Mutating a helical minibinder against a type I restriction enzyme R protein domain

The target is a type I restriction enzyme R protein N-terminal domain-containing protein from Cyanophyceae, possibly represented here by a single domain.

Target sequence: MWEKDHQILSELISNNVEIPLIPLPNSSNEVTLTENIDNNSYSIKIKGLPKETFILKADEFPALLNFFNGLKGERKRADYIILTNIKNKKIAIFLELKSGNPDNKDSINQLKGAFCLYKYLQKVGQIFWEETNFLTDYEIKFAVIKEIPQKIKLKKQTSKFKRENLVSKIPLDQLNLPEIPKYFSSLKHQQEIYFKTLL

Starting binder, 85 residues: MRAYLNRLQESFAEFLRAYRGRRARGATAEEEEEDRDYLRWMLRAARLGARSVRDEMARDGPTAETRDLLAAFSQLIRESERLLQ

Predicted starting complex, target first:
Amino acid sequence: MWEKDHQILSELISNNVEIPLIPLPNSSNEVTLTENIDNNSYSIKIKGLPKETFILKADEFPALLNFFNGLKGERKRADYIILTNIKNKKIAIFLELKSGNPDNKDSINQLKGAFCLYKYLQKVGQIFWEETNFLTDYEIKFAVIKEIPQKIKLKKQTSKFKRENLVSKIPLDQLNLPEIPKYFSSLKHQQEIYFKTLL
Amino acid sequence: MRAYLNRLQESFAEFLRAYRGRRARGATAEEEEEDRDYLRWMLRAARLGARSVRDEMARDGPTAETRDLLAAFSQLIRESERLLQ
Repeated sequence: MWEKDHQILSELISNNVEIPLIPLPNSSNEVTLTENIDNNSYSIKIKGLPKETFILKADEFPALLNFFNGLKGERKRADYIILTNIKNKKIAIFLELKSGNPDNKDSINQLKGAFCLYKYLQKVGQIFWEETNFLTDYEIKFAVIKEIPQKIKLKKQTSKFKRENLVSKIPLDQLNLPEIPKYFSSLKHQQEIYFKTLL
Repeated sequence: MRAYLNRLQESFAEFLRAYRGRRARGATAEEEEEDRDYLRWMLRAARLGARSVRDEMARDGPTAETRDLLAAFSQLIRESERLLQ
């Protein structure tokens, strides 16, 4: 179950790769995720996280520049993998943070790359911890969160974030693997979102 | 790590203010269970922070900043443990 997945993840994933959660007095969790792009940083706070959540910084895994040629985007990787359990439903969310208006094709390749890492972690845990059920039966979600353009970034953006959490479903290209979603969620907000928006 | 610690300390301070009010008036069984649950998660978060700082110290040697961070995470751990007993 998720408790075993969490135990193995805590042993396998380095402390500098795990993104720790902030417990709040109201029995929820939050986290702030950051993307650094050239001398700038972009952050988003995710509120209302379930207690049974594990987040890792997927882009800490090397791009393998001396191993892969990169012709199909196989070197790309999204920023974060969020693993969670809600009422015995396990969900894996692959998340990319983007500034500006990113190319959907590039975002899709990054999400695919993070999925490949997830499958690699699954096999590592299954083989080395001898746990065949490690990271199985997760519903897979792909999401991209885009920074709001500078003109819309008002000093009181928090007063508007509830009404400005726009969600689009963007189709993936012609990938016919049953484990991979047919769409990714594209969200136009950068300061705060609620976790359920990623579901 | 400094930002993470600051957020944990803010959360813990907010918890303690409400916790003291609940203790003064007599917490319900549900409130006591929720308080213990919060403390277990705070303990996990603070232990992870402390372990991360110790790993950095082992790798790069201790500094004034890493010593301060470790002491602060350790304080959160001790206080959370004390309240859980």

The site centers on target P20 to P25, a hydrophobic, proline-rich stretch of loop and strand. From binder helix 1, Y4, R7 and L8 gather around target I22, S11 hydrogen bonds to the backbone of target P23, and E14 and F15 rest on target P25. From binder helix 2, Y38, W41, M42 and A45 surround target P23, while L48 lies against target E18 and P20.

The edges are polar. Binder R7, D37 and R44 form salt bridges with target E30, K51 and E18, respectively, and binder D55 hydrogen bonds to target N15.

All structures and binding effects here, however plausible, are computed rather than measured. Each candidate carries mutations in the binder and is compared with the baseline, the best design so far.

1. D37T with A45S greatly reduces predicted binding. Threonine cannot reproduce the salt bridge from binder D37 to target K51, and serine adds a hydroxyl where alanine touches target P23. The candidate cannot be placed reliably on the target, and either mutation could be responsible.

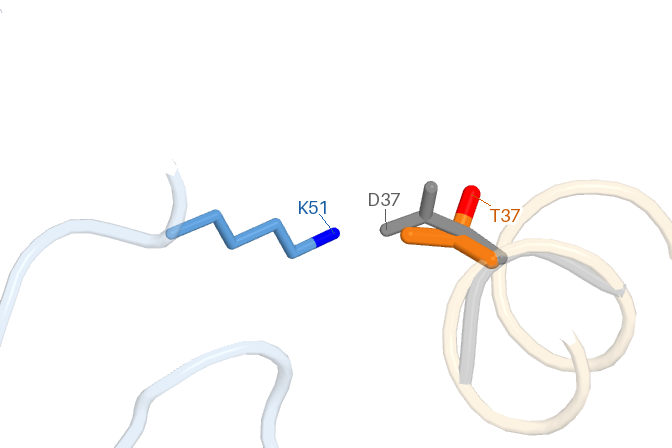
D37T near target K51, overlaid on the baseline pose, with the old side chain gray, the new one orange and the target blue. Dashes in these pictures mark polar contacts in a single prediction; a bond that most other predictions lack is treated as absent in the text.

2. R7T makes predicted binding much weaker. The baseline arginine lies against target I22 and pairs with target E30, though it also approaches the like charge of target K45. A short, beta-branched threonine may fit this spot poorly, but there is no dependable complex to inspect.

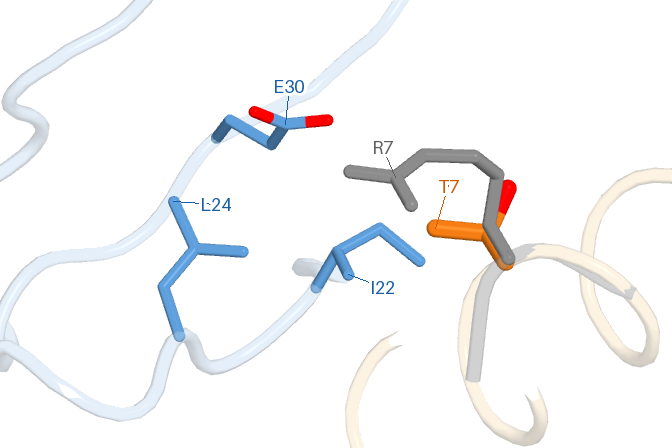
R7T overlaid on the baseline pose beside target I22, L24 and E30.

3. Y38V is predicted to be harmful. The tyrosine spans target P23, L24 and P25. Valine is hydrophobic but probably too small to cover that surface, although its contacts remain uncertain.

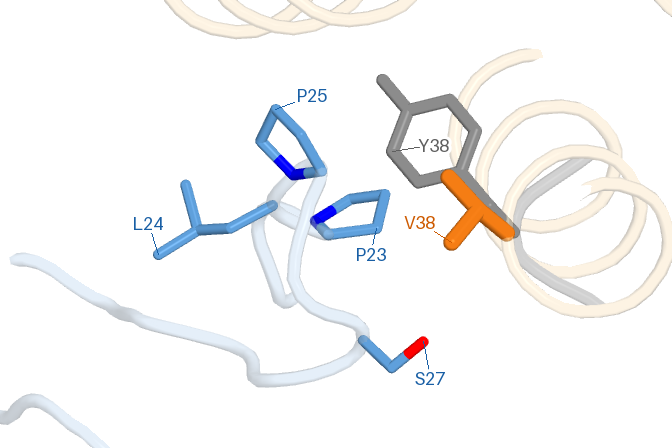
Y38V with target P23, L24, P25 and S27.

4. L8N leaves predicted binding unchanged. Asparagine touches target I22 as leucine does, suggesting that this contact does not require a hydrophobic side chain. The starting design remains the baseline.

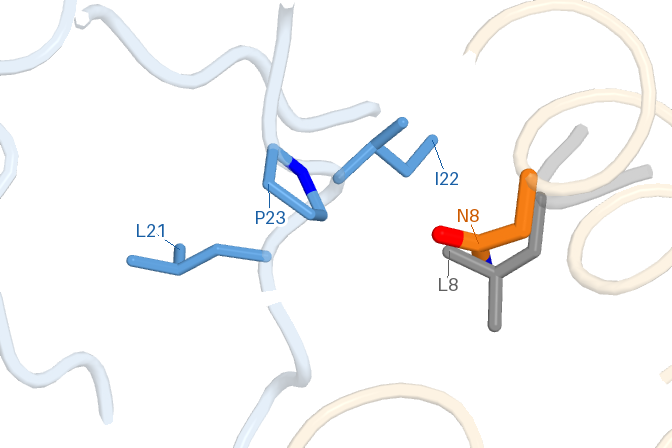
L8N beside target L21, I22 and P23.

5. With Y38T, predicted binding is reduced. Threonine only grazes target L24, P25 and S27, and binder L8 shifts from target I22 to P23. Polar and nonpolar replacements of similar size both do worse, which points to the reach and broad face of the tyrosine ring.

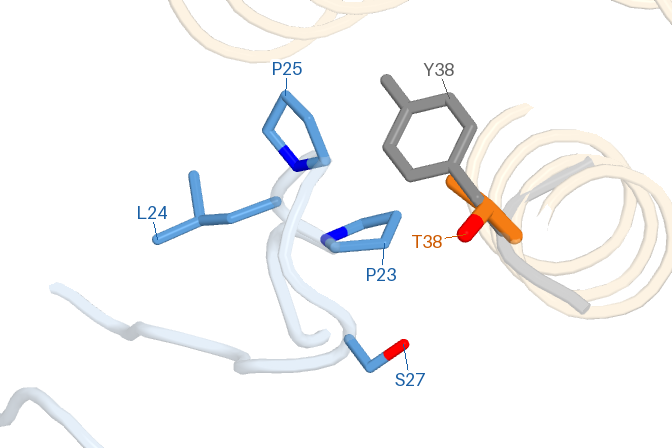
Y38T with target P23, L24, P25 and S27.

6. The candidate combining Y38V and M42F is far less likely to bind, by the model. Both original residues contact target P23, and no trustworthy placement emerges without them. A ring at binder position 42 evidently does not make up for the one removed at 38.

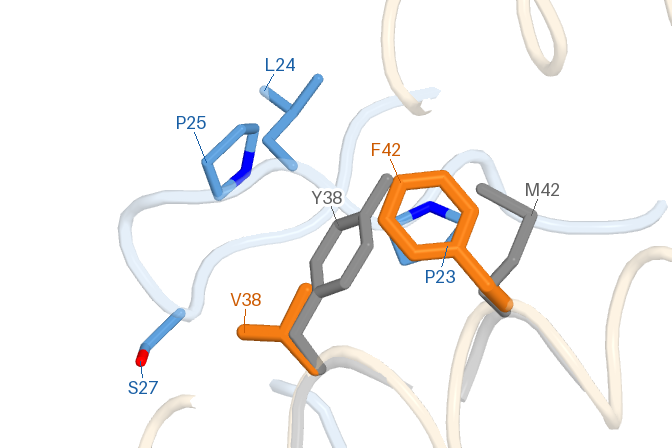
Y38V and M42F overlaid on the baseline pose near target P23, L24, P25 and S27.

7. R7I sharply reduces predicted binding. Isoleucine might seem a natural partner for target I22, yet the binder finds no convincing position. Like threonine, it branches close to the backbone, so it may lack the shape or reach to replace arginine between target I22 and E30.

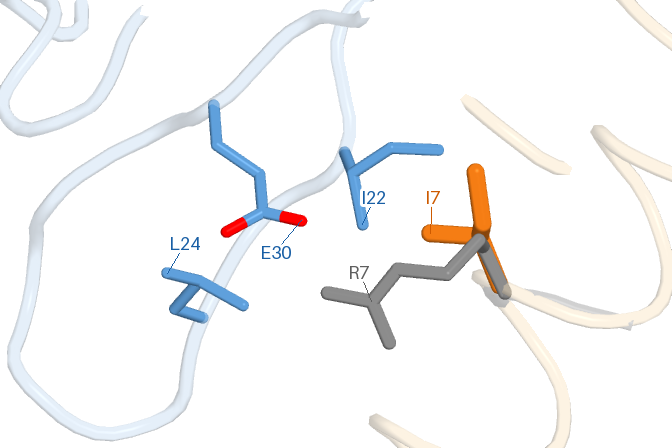
R7I overlaid on the baseline pose beside target I22, L24 and E30.

8. D37N is predicted to be very harmful. Asparagine keeps roughly the shape of aspartate but drops the charge that pairs with target K51. The resulting complex is uncertain, but so conservative a swap suggests that the starting design depends on this charge.

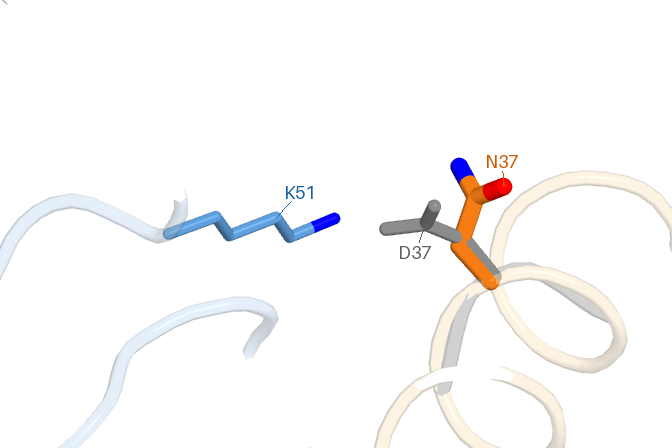
D37N overlaid on the baseline pose near target K51.

9. A45F greatly improves predicted binding. Alanine reaches only target P23, whereas phenylalanine covers P20 and L21 as well, probably filling vacant space over the hydrophobic stretch. Binder Y4, W41 and L48 also gain contact with target L21, H6 and N15, respectively. This candidate becomes the baseline.

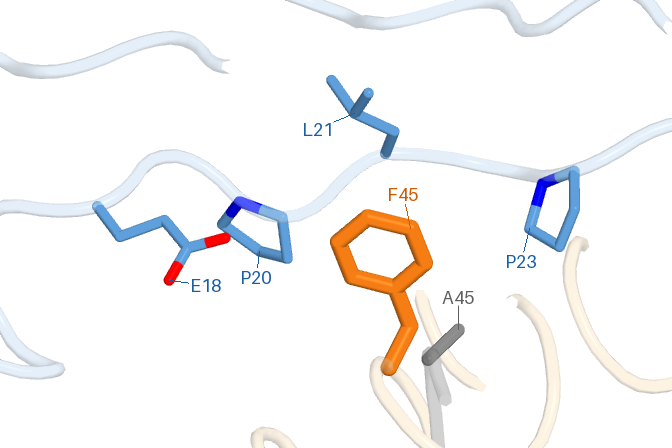
A45F with target E18, P20, L21 and P23.

10. Y4D together with R44I gives much weaker predicted binding. Binder Y4 covers target P20, L21 and I22 and hydrogen bonds to the L21 backbone, so aspartate would bring a charge to a nonpolar patch. Binder R44 touches target H6, hydrogen bonds to target S10 and pairs with target E18, and isoleucine offers no polar group in return. The new complex is unreliable, and the two effects cannot be separated.

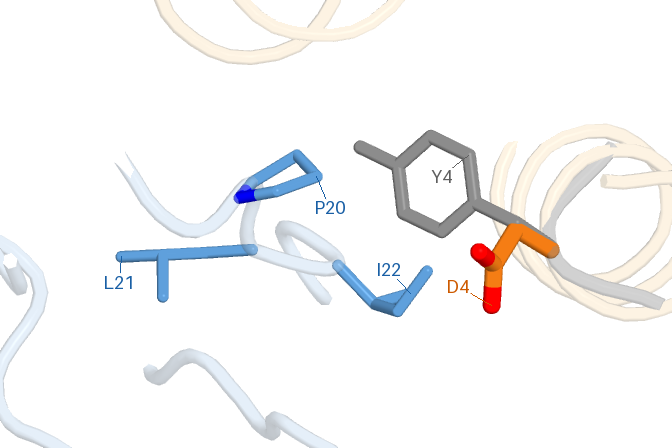
Y4D overlaid on the baseline pose beside target P20, L21 and I22.

11. R44Y is predicted to be helpful. Tyrosine lies against target H6, S10 and E18 and hydrogen bonds to E18. Its broader packing and its hydroxyl seem to outweigh the lost salt bridge to target E18 and hydrogen bond to target S10. R44Y joins A45F in the baseline.

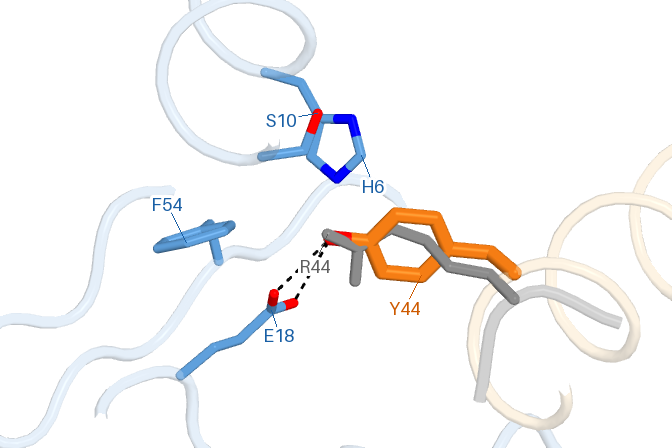
R44Y among target H6, S10, E18 and F54.

12. With W41R and L48H, predicted binding is stronger. Arginine gives up the tryptophan's contact with target H6, keeps those with target P23 and K51, and adds hydrogen bonds to target N29 and the backbone of target L24 and S28. Histidine retains the leucine's packing against target N15, E18 and P20 while hydrogen bonding to the N15 side chain and the backbone of N15 and E18.

Elsewhere, binder E34 and R51 gain hydrogen bonds to target S27 and N15, respectively. Binder D37 loses its salt bridge to target K51, and binder D55 its hydrogen bond to target N15. Both new side chains combine packing with polar bonding, a plausible source of the gain, though neither can be credited alone. Both are carried forward.

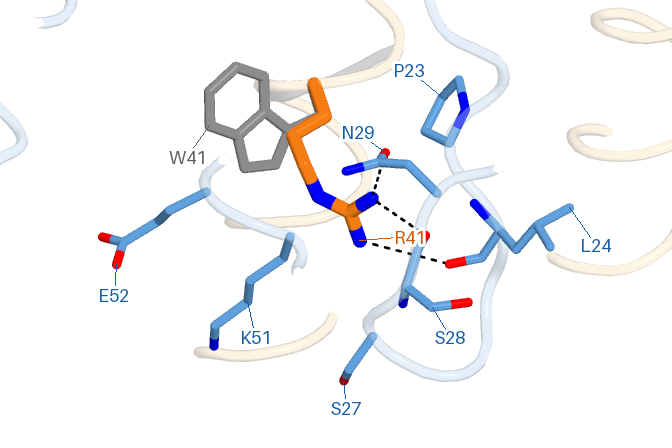
W41R with target P23, L24, S28, N29 and K51.

13. F15H plus R51G leaves predicted binding about the same. Histidine loses the phenylalanine's steady contact with target P25, glycine loses the hydrogen bond and most of the contact with target N15, and binder E34 no longer bonds to target S27. These interactions appear dispensable here, but with no gain the baseline stays.

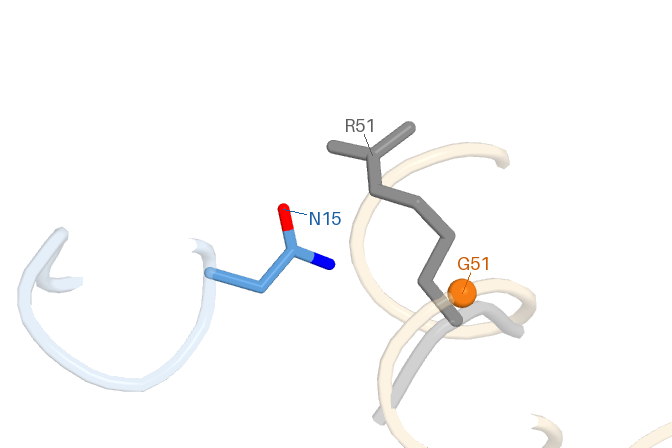
R51G beside target N15.

14. M42L and R51T together are predicted to be harmless. Leucine takes over the methionine's contact with target P23, and threonine still touches target N15 without the arginine's hydrogen bond. That bond again seems to matter little. Neither mutation is kept.

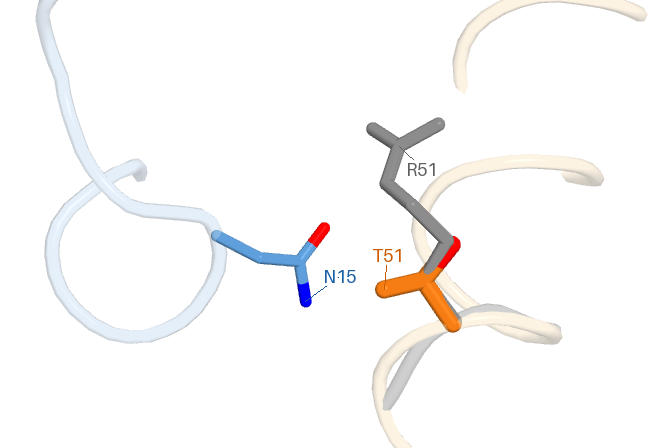
R51T beside target N15.

15. Predicted binding is essentially unchanged by F15W. Tryptophan rests on target P25 as phenylalanine does, while binder R41 loses its hydrogen bond to the backbone of target L24. The larger ring finds no new partner and is not adopted.

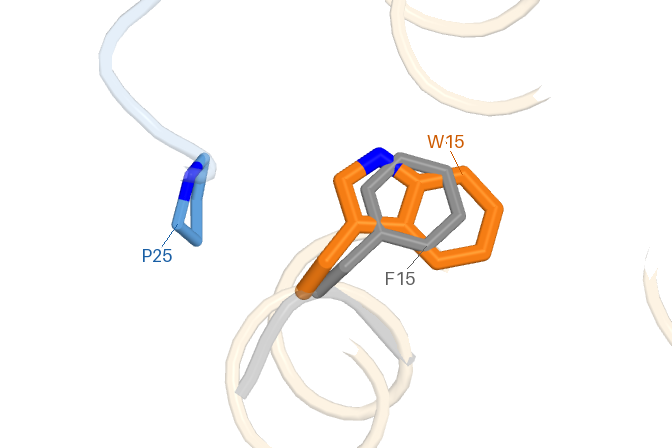
F15W next to target P25.

16. R7H makes no appreciable difference to predicted binding. Histidine stays against target I22, shedding both the salt bridge to target E30 and the like-charge approach to target K45, changes that may offset each other. Its flat ring may fit where threonine and isoleucine do not, or this later baseline may simply be more tolerant. The baseline keeps R7.

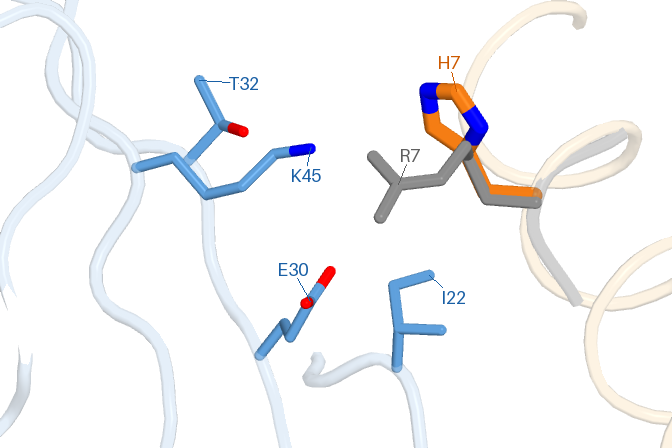
R7H with target I22, E30, T32 and K45.

17. R41F with R51Q makes the candidate less likely to bind, by the model. Phenylalanine preserves packing against target P23 and K51 but cannot make the arginine's hydrogen bonds to target L24, S28 and N29. Glutamine touches target N15 without bonding to it. Binder D37 regains its salt bridge to target K51, while binder E34 loses its bond to target S27. Since other candidates tolerate losing binder R51, R41F is the likelier cause, though it is not tested alone.

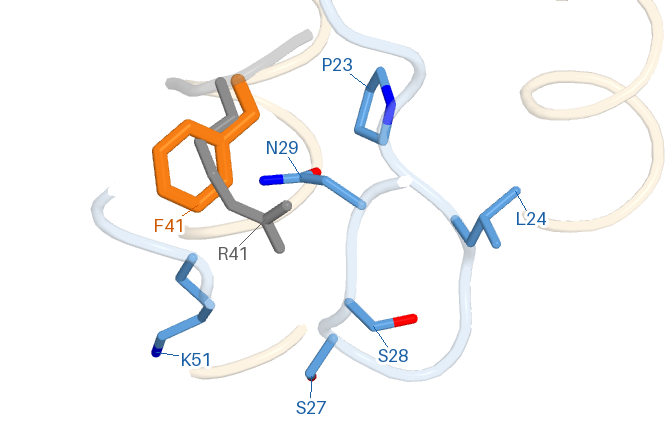
R41F with target P23, L24, S28, N29 and K51.

18. E34I is predicted to be harmless. The glutamate hydrogen bonds to target S27 and pairs with target K51, whereas isoleucine merely brushes target P25 and S27. Those polar contacts may be worth little because water competes for them. The baseline is retained.

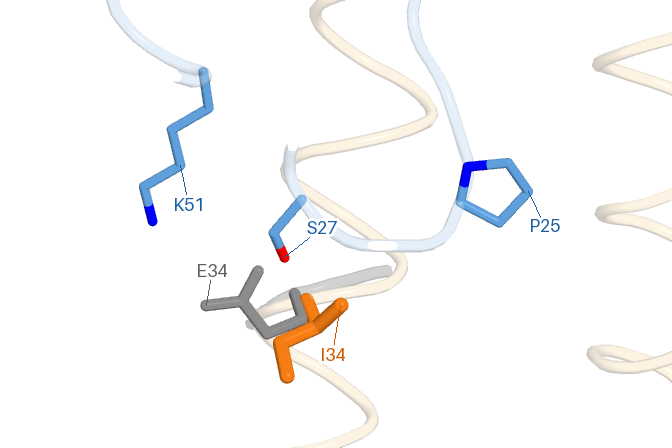
E34I near target P25, S27 and K51.

The best design overall is candidate 12, which carries W41R, R44Y, A45F and L48H, all on helix 2. Its modelled interface is confident, and its predicted binding is much stronger than that of the starting design.

Final sequence: MRAYLNRLQESFAEFLRAYRGRRARGATAEEEEEDRDYLRRMLYFARHGARSVRDEMARDGPTAETRDLLAAFSQLIRESERLLQ

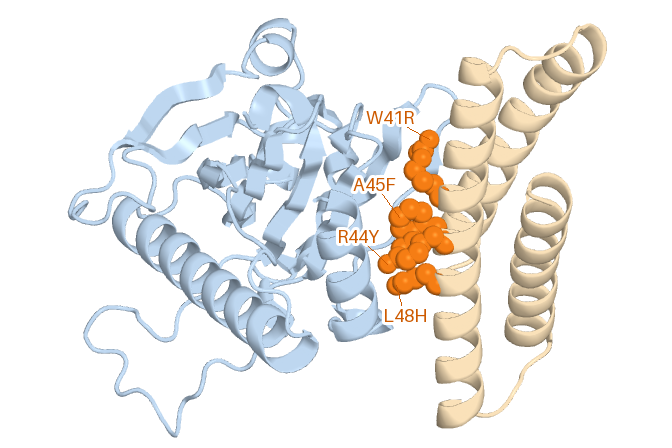
The final complex, with the target pale blue, the binder pale orange and the side chains of W41R, R44Y, A45F and L48H as orange spheres.

For this target, the predictions favor aromatic cover over the stretch from P20 to P25. The clearest cases are phenylalanine at binder position 45 and tyrosine at 38, with less direct support for tyrosine at 4. Around that core, they favor side chains that both pack and hydrogen bond: binder Y44 against target H6, S10 and E18, binder R41 reaching target L24, S28 and N29, and binder H48 at target N15 and E18. The gain from the last two is seen only as a pair.

Binder positions 8, 15, 34, 42 and 51 each accept at least one replacement without predicted gain or loss, and position 7 suits arginine or, in the final interface, histidine. The predictions disfavor beta-branched residues at binder positions 7 and 38, the Y4D and R44I combination, and probably a nonpolar ring in place of binder R41. They also argue against neutralizing binder D37 in designs where it pairs with target K51.